# Editing a minibinder against bacterial superoxide dismutase

Target, bacterial superoxide dismutase: MKKVTQLFSAVLLMGIFTISSFQAKAHCEIPCGIYGDSVRIALLYEHIETIEKSMNQINELSKAETPDYNQLVRWVMNKEEHAKKMQEIVSQYFLHQRVKPTSSTDDAAFRKYIKQLELLHHISVFAMKSKQSTDLPIIDTLREKVHLFEHAYFDEHKH

Starting binder: GDDDQAREFRRFLRSPQFERFLDIAANDPDLARIFRQMLARAQRKLKSSDGSDAEVARIQIEFAQAVLRRRDDRDDDFQ

Modelled complex:
Amino acid sequence: MKKVTQLFSAVLLMGIFTISSFQAKAHCEIPCGIYGDSVRIALLYEHIETIEKSMNQINELSKAETPDYNQLVRWVMNKEEHAKKMQEIVSQYFLHQRVKPTSSTDDAAFRKYIKQLELLHHISVFAMKSKQSTDLPIIDTLREKVHLFEHAYFDEHKH
Amino acid sequence: GDDDQAREFRRFLRSPQFERFLDIAANDPDLARIFRQMLARAQRKLKSSDGSDAEVARIQIEFAQAVLRRRDDRDDDFQ
Repeated sequence: MKKVTQLFSAVLLMGIFTISSFQAKAHCEIPCGIYGDSVRIALLYEHIETIEKSMNQINELSKAETPDYNQLVRWVMNKEEHAKKMQEIVSQYFLHQRVKPTSSTDDAAFRKYIKQLELLHHISVFAMKSKQSTDLPIIDTLREKVHLFEHAYFDEHKH
Repeated sequence: GDDDQAREFRRFLRSPQFERFLDIAANDPDLARIFRQMLARAQRKLKSSDGSDAEVARIQIEFAQAVLRRRDDRDDDFQ
């Protein structure tokens, strides 16, 4: 009787530790919360830099007397891919997981939520516009929108 | 050389990557302007070239025309 009770207790404790360890590892193995947010913001800035470089290379190649068409294609495709990755971060990470719907009955929280939505929408739109242009002022606007979103988002999350 | 470049261009023109590039480029009016300028340059090169250089210029013309034609088709659908 006592040995069986101790055996069941030991097995239960092992099961609890095993379950907790698996759950903790599954939930905490990938950075969650503010660390994951910072990684995605850094990726947004890196994508902007790559799009800007792509635009500069396209514009420079187009001025050559004998343009390298293969390099031109590579930069066009690179610009498209990195703009798409920005839109994926905006939708799949921030819109789907981080910027949660907020009740309009909390006026201050609702205004912060709407501001974050507005900025995320602008980031996605200007990422799309960067696919449709080699005009560098689009990059300035895109960088500004990411900066404003970063400020608004991390201020809400107790920057 | 020029013969290698012509073969590379022709292979690319038949590729799924070229079709995807055409779709992307057709949505960019700055690329349309760029390819109009590159078309004019390739046409001038064709007039002053023979052999392999002329063949490269003809492929460049075909390439630029494909971009501009795809955009004309897209403009009818989206404008």

All structures and binding effects described here are predicted, not measured.

## Trial 1: R41Y

Is the R41Y variant expected to keep, gain or lose binding to the target?

It is likely to lose a great deal, so the starting binder remains the reference. R41, in the binder's third helix, hydrogen-bonds to the backbone of target S62. With tyrosine there, no reliable complex emerges. A rigid ring probably cannot reproduce the reach of arginine's flexible hydrogen-bond donor.

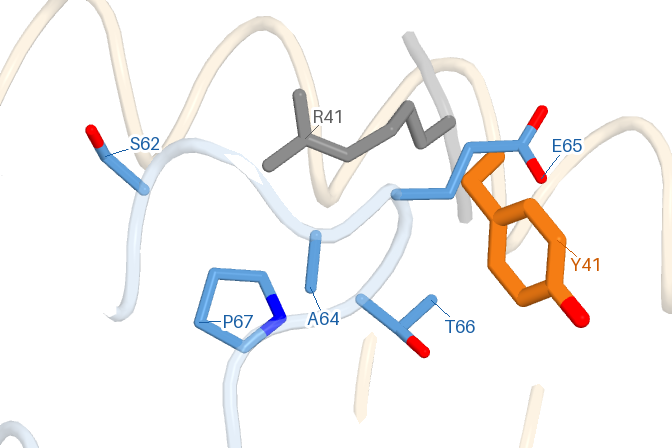
R41Y near target S62, A64 and E65, with the old side chain gray, the new one orange and target residues blue. These views use one predicted model apiece and draw its polar contacts as dashes; the discussion ignores those that don't recur across predictions.

## Trial 2: F12L+I24V+L31F+I34V

Does F12L+I24V+L31F+I34V raise, lower or preserve predicted binding?

It lowers it sharply and is dropped. In the reference, binder F12 rests on target V73, I24 on M77 and E80, L31 on V76, and I34 on S62. The variant has no dependable placement. All four replacements are hydrophobic, which suggests that shape matters too, but no single edit can be blamed.

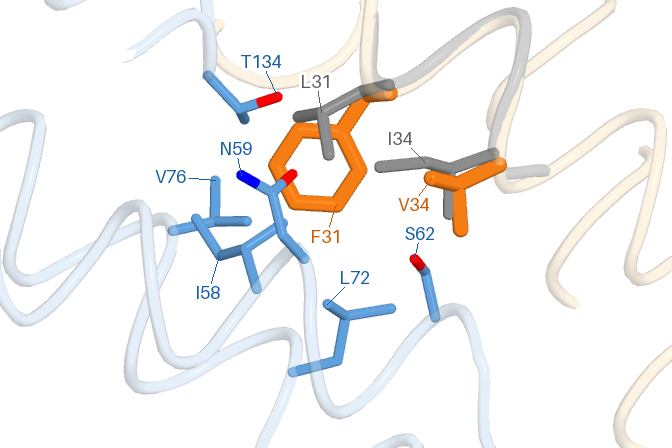
I34V and L31F, overlaid on the reference pose near target S62, L72 and V76.

## Trial 3: I24R+R41Y

A colleague expects I24R+R41Y to bind more poorly than the reference. Do the predictions agree?

Yes, predicted binding is far poorer, and the pair is discarded. I24R puts a long, charged side chain where the binder's second helix meets target M77 and E80, while R41Y removes the donor to target S62. The binding mode becomes uncertain. R41Y has that effect alone, so this says little about arginine at 24.

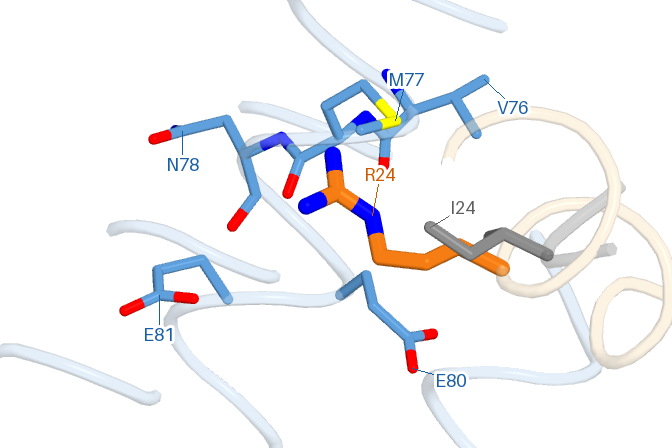
I24R, overlaid on the reference pose near target M77 and E80.

## Trial 4: I24V

Does I24V confer improved recognition of the target?

Yes, modelled recognition improves, and this variant becomes the reference. Binder V24 lies against target M77 and E80, just as isoleucine does. The contacts do not explain the gain, though a branched side chain one carbon smaller may fit more comfortably.

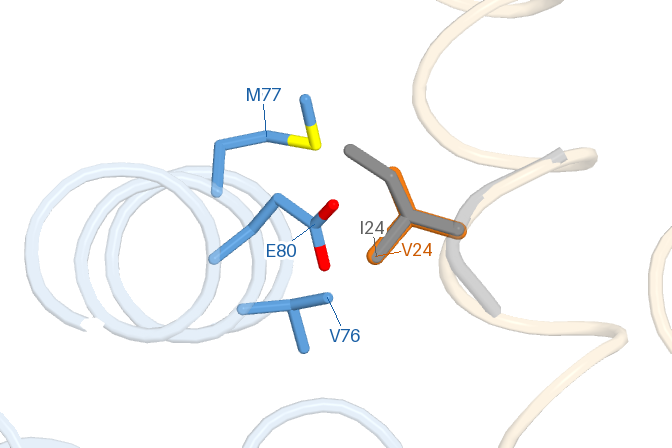
I24V beside target V76, M77 and E80.

## Trial 5: V24M

Should V24M be expected to keep, gain or lose binding?

A large loss is expected, so V24 stays. With methionine replacing the valine that meets target M77 and E80, the model cannot dock the binder convincingly. Taken with I24V, this suggests a site that prefers a short, branched group to a long, flexible one.

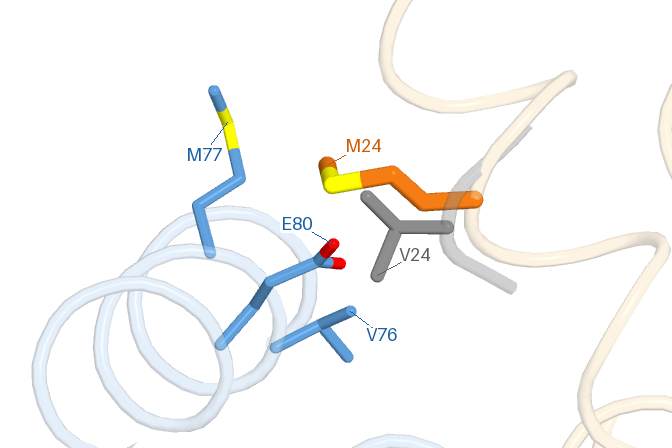
V24M beside target V76, M77 and E80.

## Trial 6: F21M

Indicate whether F21M raises, lowers or preserves predicted binding.

It lowers it greatly and is not kept. F21, in the binder's second helix, spans target V73, V76 and M77, and the variant lacks a trustworthy bound structure. A broad, rigid ring plausibly covers this hydrophobic patch better than methionine does in these surroundings.

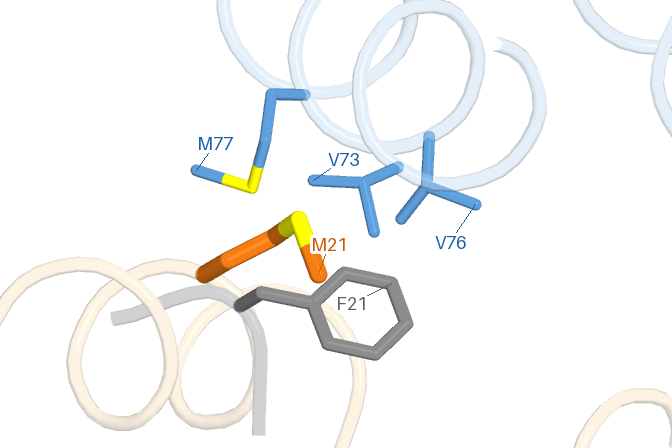
F21M, overlaid on the reference pose near target V73, V76 and M77.

## Trial 7: D30Y+I34S

Is a colleague justified in expecting D30Y+I34S to weaken binding?

Yes, a steep fall is predicted, and the reference stands. In the binder's third helix, D30 hydrogen-bonds to target S133 and the backbone of T134 and D135, while I34 leans on S62. No clear docking survives the edits. Either replacing the compact carboxylate with a ring or removing the hydrophobic bulk could be responsible.

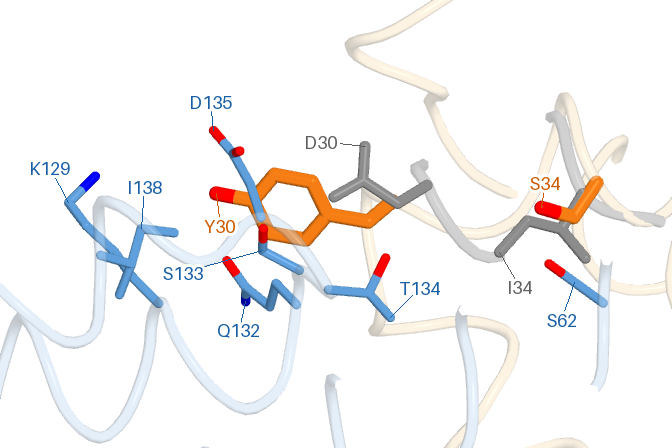
D30Y and I34S, overlaid on the reference pose near target S62, S133, T134 and D135.

## Trial 8: F12M+R20A+F21M+D28A

Is F12M+R20A+F21M+D28A predicted to improve recognition?

No, predicted recognition worsens, and the set is dropped. Binder M12 reaches target Y69, N70 and V73, where F12 only grazes V73, and A20 settles against M77. M21 retains phenylalanine's partners, so methionine there can support a complex in this context.

However, A28 keeps only the contact with target Q132, giving up the salt bridge to K79 and the hydrogen bond to the S133 backbone. Binder D30 also loses target T134, and binder I34 loses target S62. These losses may outweigh the added contacts, though the edits cannot be separated.

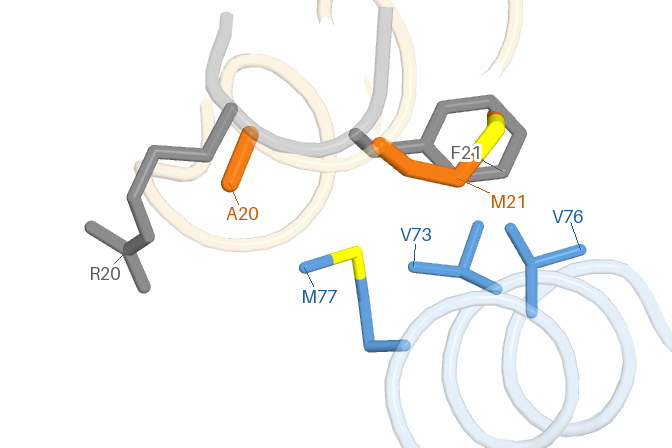
F21M and R20A beside target V73, V76 and M77.

## Trial 9: R41P

Is R41P likely to keep, gain or lose binding?

It is predicted to lose binding, so R41 stays. The hydrogen bond to target S62 disappears, P41 touches target E65 instead, and the binder shifts. Proline can distort a helix and, like tyrosine, lacks arginine's long, charged donor, which may explain both losses.

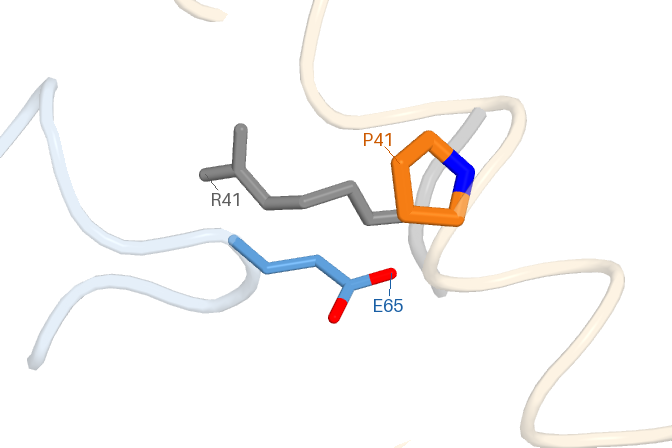
R41P near target E65, with the old binder overlaid on the new pose.

## Trial 10: M38F

Does M38F raise, lower or preserve computed binding?

It raises it, and the variant becomes the reference. In the binder's third helix, M38 nestles among target P67, Y69 and L72. F38 keeps those partners and adds S62, while binder F9 picks up contact with target Y69. The ring probably fills this largely nonpolar site more completely.

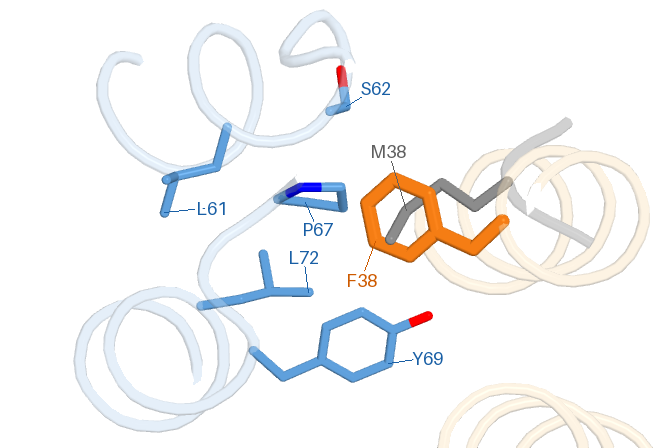
M38F among target L61, S62, P67, Y69 and L72.

## Trial 11: S48R+Q60E

A colleague thinks S48R+Q60E binds more poorly than the reference. Does the model agree?

No, it is predicted to bind more strongly, and both edits carry forward. In the binder's third helix, S48 has no steady target partner, whereas R48 brushes target E65. In the fourth, E60 lies against target Y69 as Q60 does. Charge attraction to E65 may help, but neither edit is tested alone.

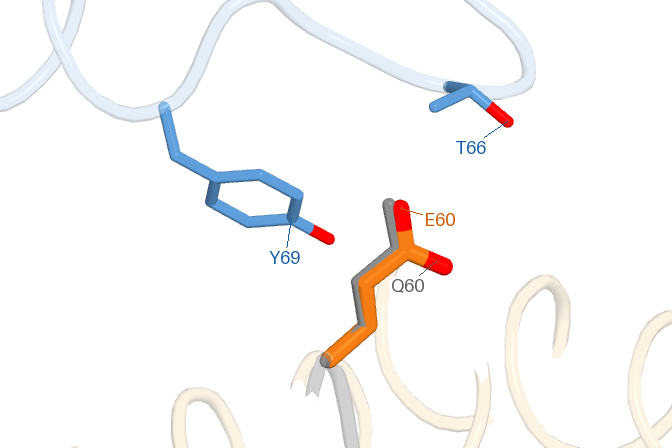
Q60E beside target T66 and Y69.

## Trial 12: A64N

Does A64N confer better recognition in the model?

No, modelled recognition is far worse, and A64 stays. This residue in the binder's fourth helix makes no lasting target contact, yet asparagine leaves the complex poorly defined. The contacts offer no explanation. A larger, polar residue with less liking for helices might disturb the binder's own fold.

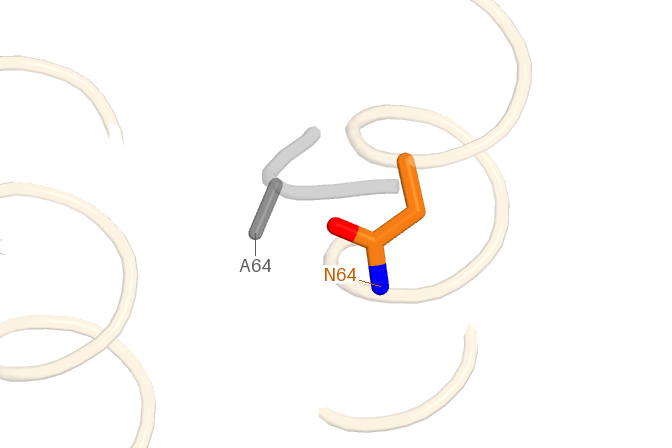
A64N, overlaid on the reference pose, with no target residue close enough to draw.

## Trial 13: Q17E+I59A+V67A+R71Y

Is Q17E+I59A+V67A+R71Y expected to keep, gain or lose binding?

It is likely to gain binding and becomes the reference. Binder position 17 is in the second helix and the others are in the fourth, and none steadily touches the target before or after. Elsewhere, binder R44 gains a salt bridge to target E65, while binder F35 loses target Y69. The benefit appears indirect and cannot be assigned to one edit.

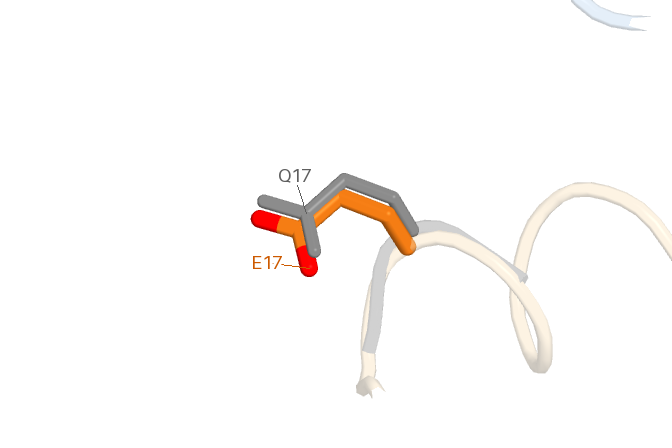
Q17E, with no target residue near enough to show.

## Trial 14: F12E

Indicate whether F12E raises, lowers or preserves modelled binding.

It lowers it, so F12 stays. In the binder's first helix, F12 rests on target V73, whereas E12 only skims target N70. A charged carboxylate is probably a poor substitute for a ring beside valine.

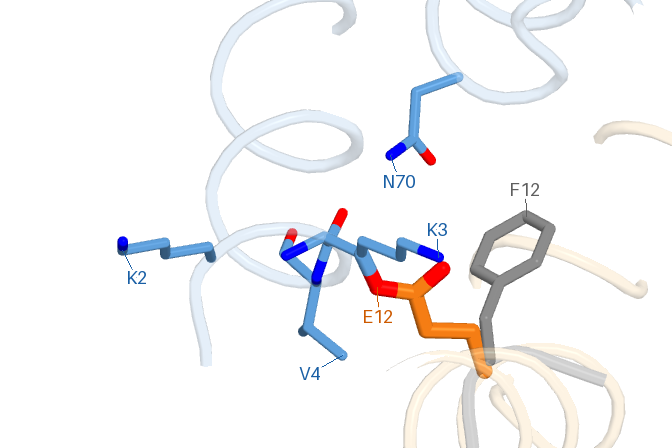
F12E near target K2, K3, V4 and N70, with the old binder overlaid on the new pose.

## Trial 15: K45R

Is it true, as a colleague suspects, that K45R weakens predicted binding?

No, predicted binding is comparable, and the reference is unchanged. K45, in the binder's third helix, has no stable target partner. R45 forms a salt bridge and a backbone hydrogen bond with target E65 and touches T66, while binder F63 gains target L72. But binder R44 loses its own bridge to E65, so one arginine seems simply to take over from another.

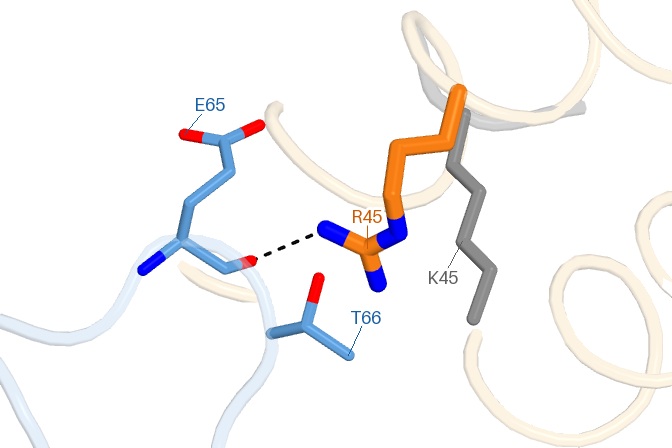
K45R beside target E65 and T66.

## Trial 16: D30H

Is D30H expected to improve recognition?

No, computed recognition worsens, and D30 stays. Binder D30 hydrogen-bonds to target S133 and the T134 backbone and sits snugly against T134. H30 retains only hydrogen bonding to T134. This target loop seems better served by a compact carboxylate than by a ring.

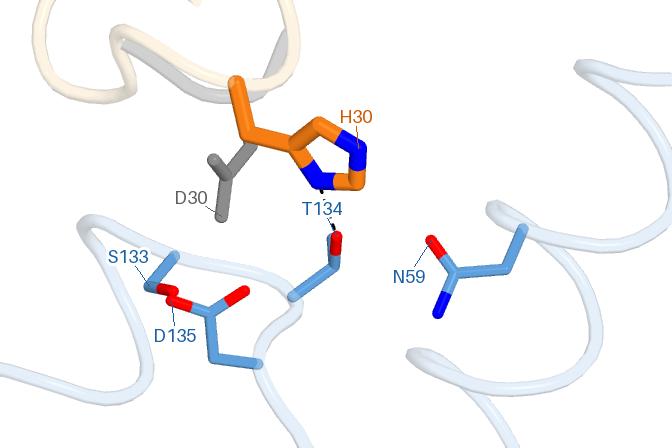
D30H beside target N59, S133, T134 and D135.

## Trial 17: N27D+D28E+F38M+E60A

Is N27D+D28E+F38M+E60A likely to keep, gain or lose binding?

A loss is predicted, and the set is discarded. Binder position 27 still grazes target Q132, and A60 still meets target Y69. The longer E28 keeps the salt bridge to target K79 but loses S133, and M38 gives up target S62. Binder D30 loses its packing against target T134 and sits near the like-charged D135, while binder R44 loses target E65. Reversing the helpful M38F probably contributes, but the blame may be shared.

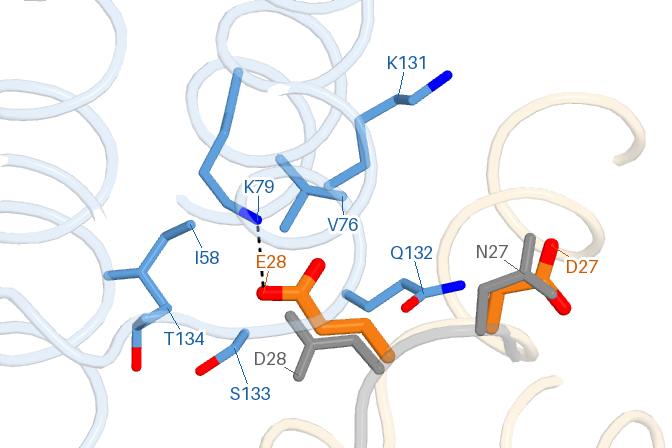
D28E and N27D near target K79, Q132, S133 and T134.

## Trial 18: F12I+F21A+D30N+R44Q

Does F12I+F21A+D30N+R44Q raise, lower or preserve predicted binding?

It lowers it drastically and is dropped. The edits remove binder rings from target V73, V76 and M77, neutralize the carboxylate at target S133 and T134, and take away the charge paired with target E65. No credible complex results, and any of these changes could contribute.

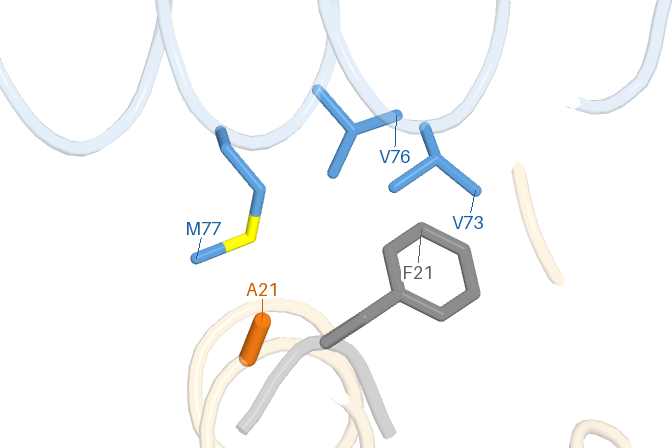
F21A, overlaid on the reference pose near target V73, V76 and M77.

## The best design

The best design comes from trial 13 and carries Q17E+I24V+M38F+S48R+I59A+Q60E+V67A+R71Y. It is predicted to bind far better than the starting binder, with a confidently modelled interface.

Final binder: GDDDQAREFRRFLRSPEFERFLDVAANDPDLARIFRQFLARAQRKLKRSDGSDAEVARAEIEFAQAALRRYDDRDDDFQ

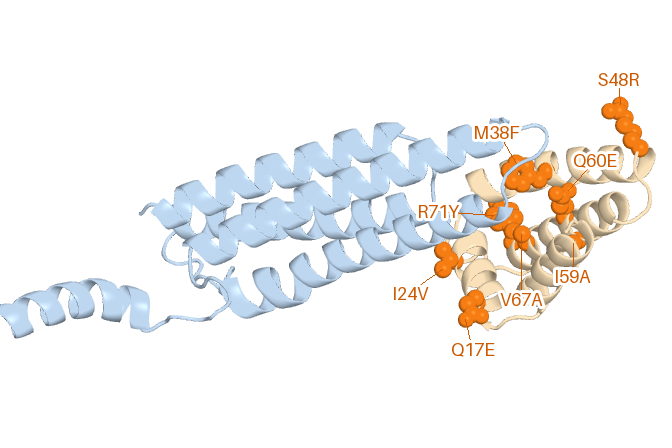
The final complex, with the target pale blue, the binder pale orange and side chains that differ from the start as orange spheres.

## What this target wants from a binder

The predictions favor hydrophobic cover over the target's helical face from Y69 to M77. Binder F12 and F21 supply rings at V73, with F21 extending to V76 and M77. Binder position 24 does best with a small, branched valine, and position 38 with phenylalanine against target P67, Y69 and L72. Binder F9, L31, I34, F35, E60 and F63 complete the packing, though none is tested alone.

Around this patch, the predictions favor well-placed polar groups. Short aspartates at binder positions 28 and 30 engage target K79 and the S133–T134 loop. Binder R41 reaches the backbone of target S62 and A64, and binder R44 pairs with target E65. Another arginine at 45 brings no clear gain.

The predictions argue against methionine at binder position 24 or as a lone edit at 21, glutamate at 12, histidine at 30, and tyrosine or proline at 41. They also disfavor asparagine at 64, even though that position makes no steady contact with the target.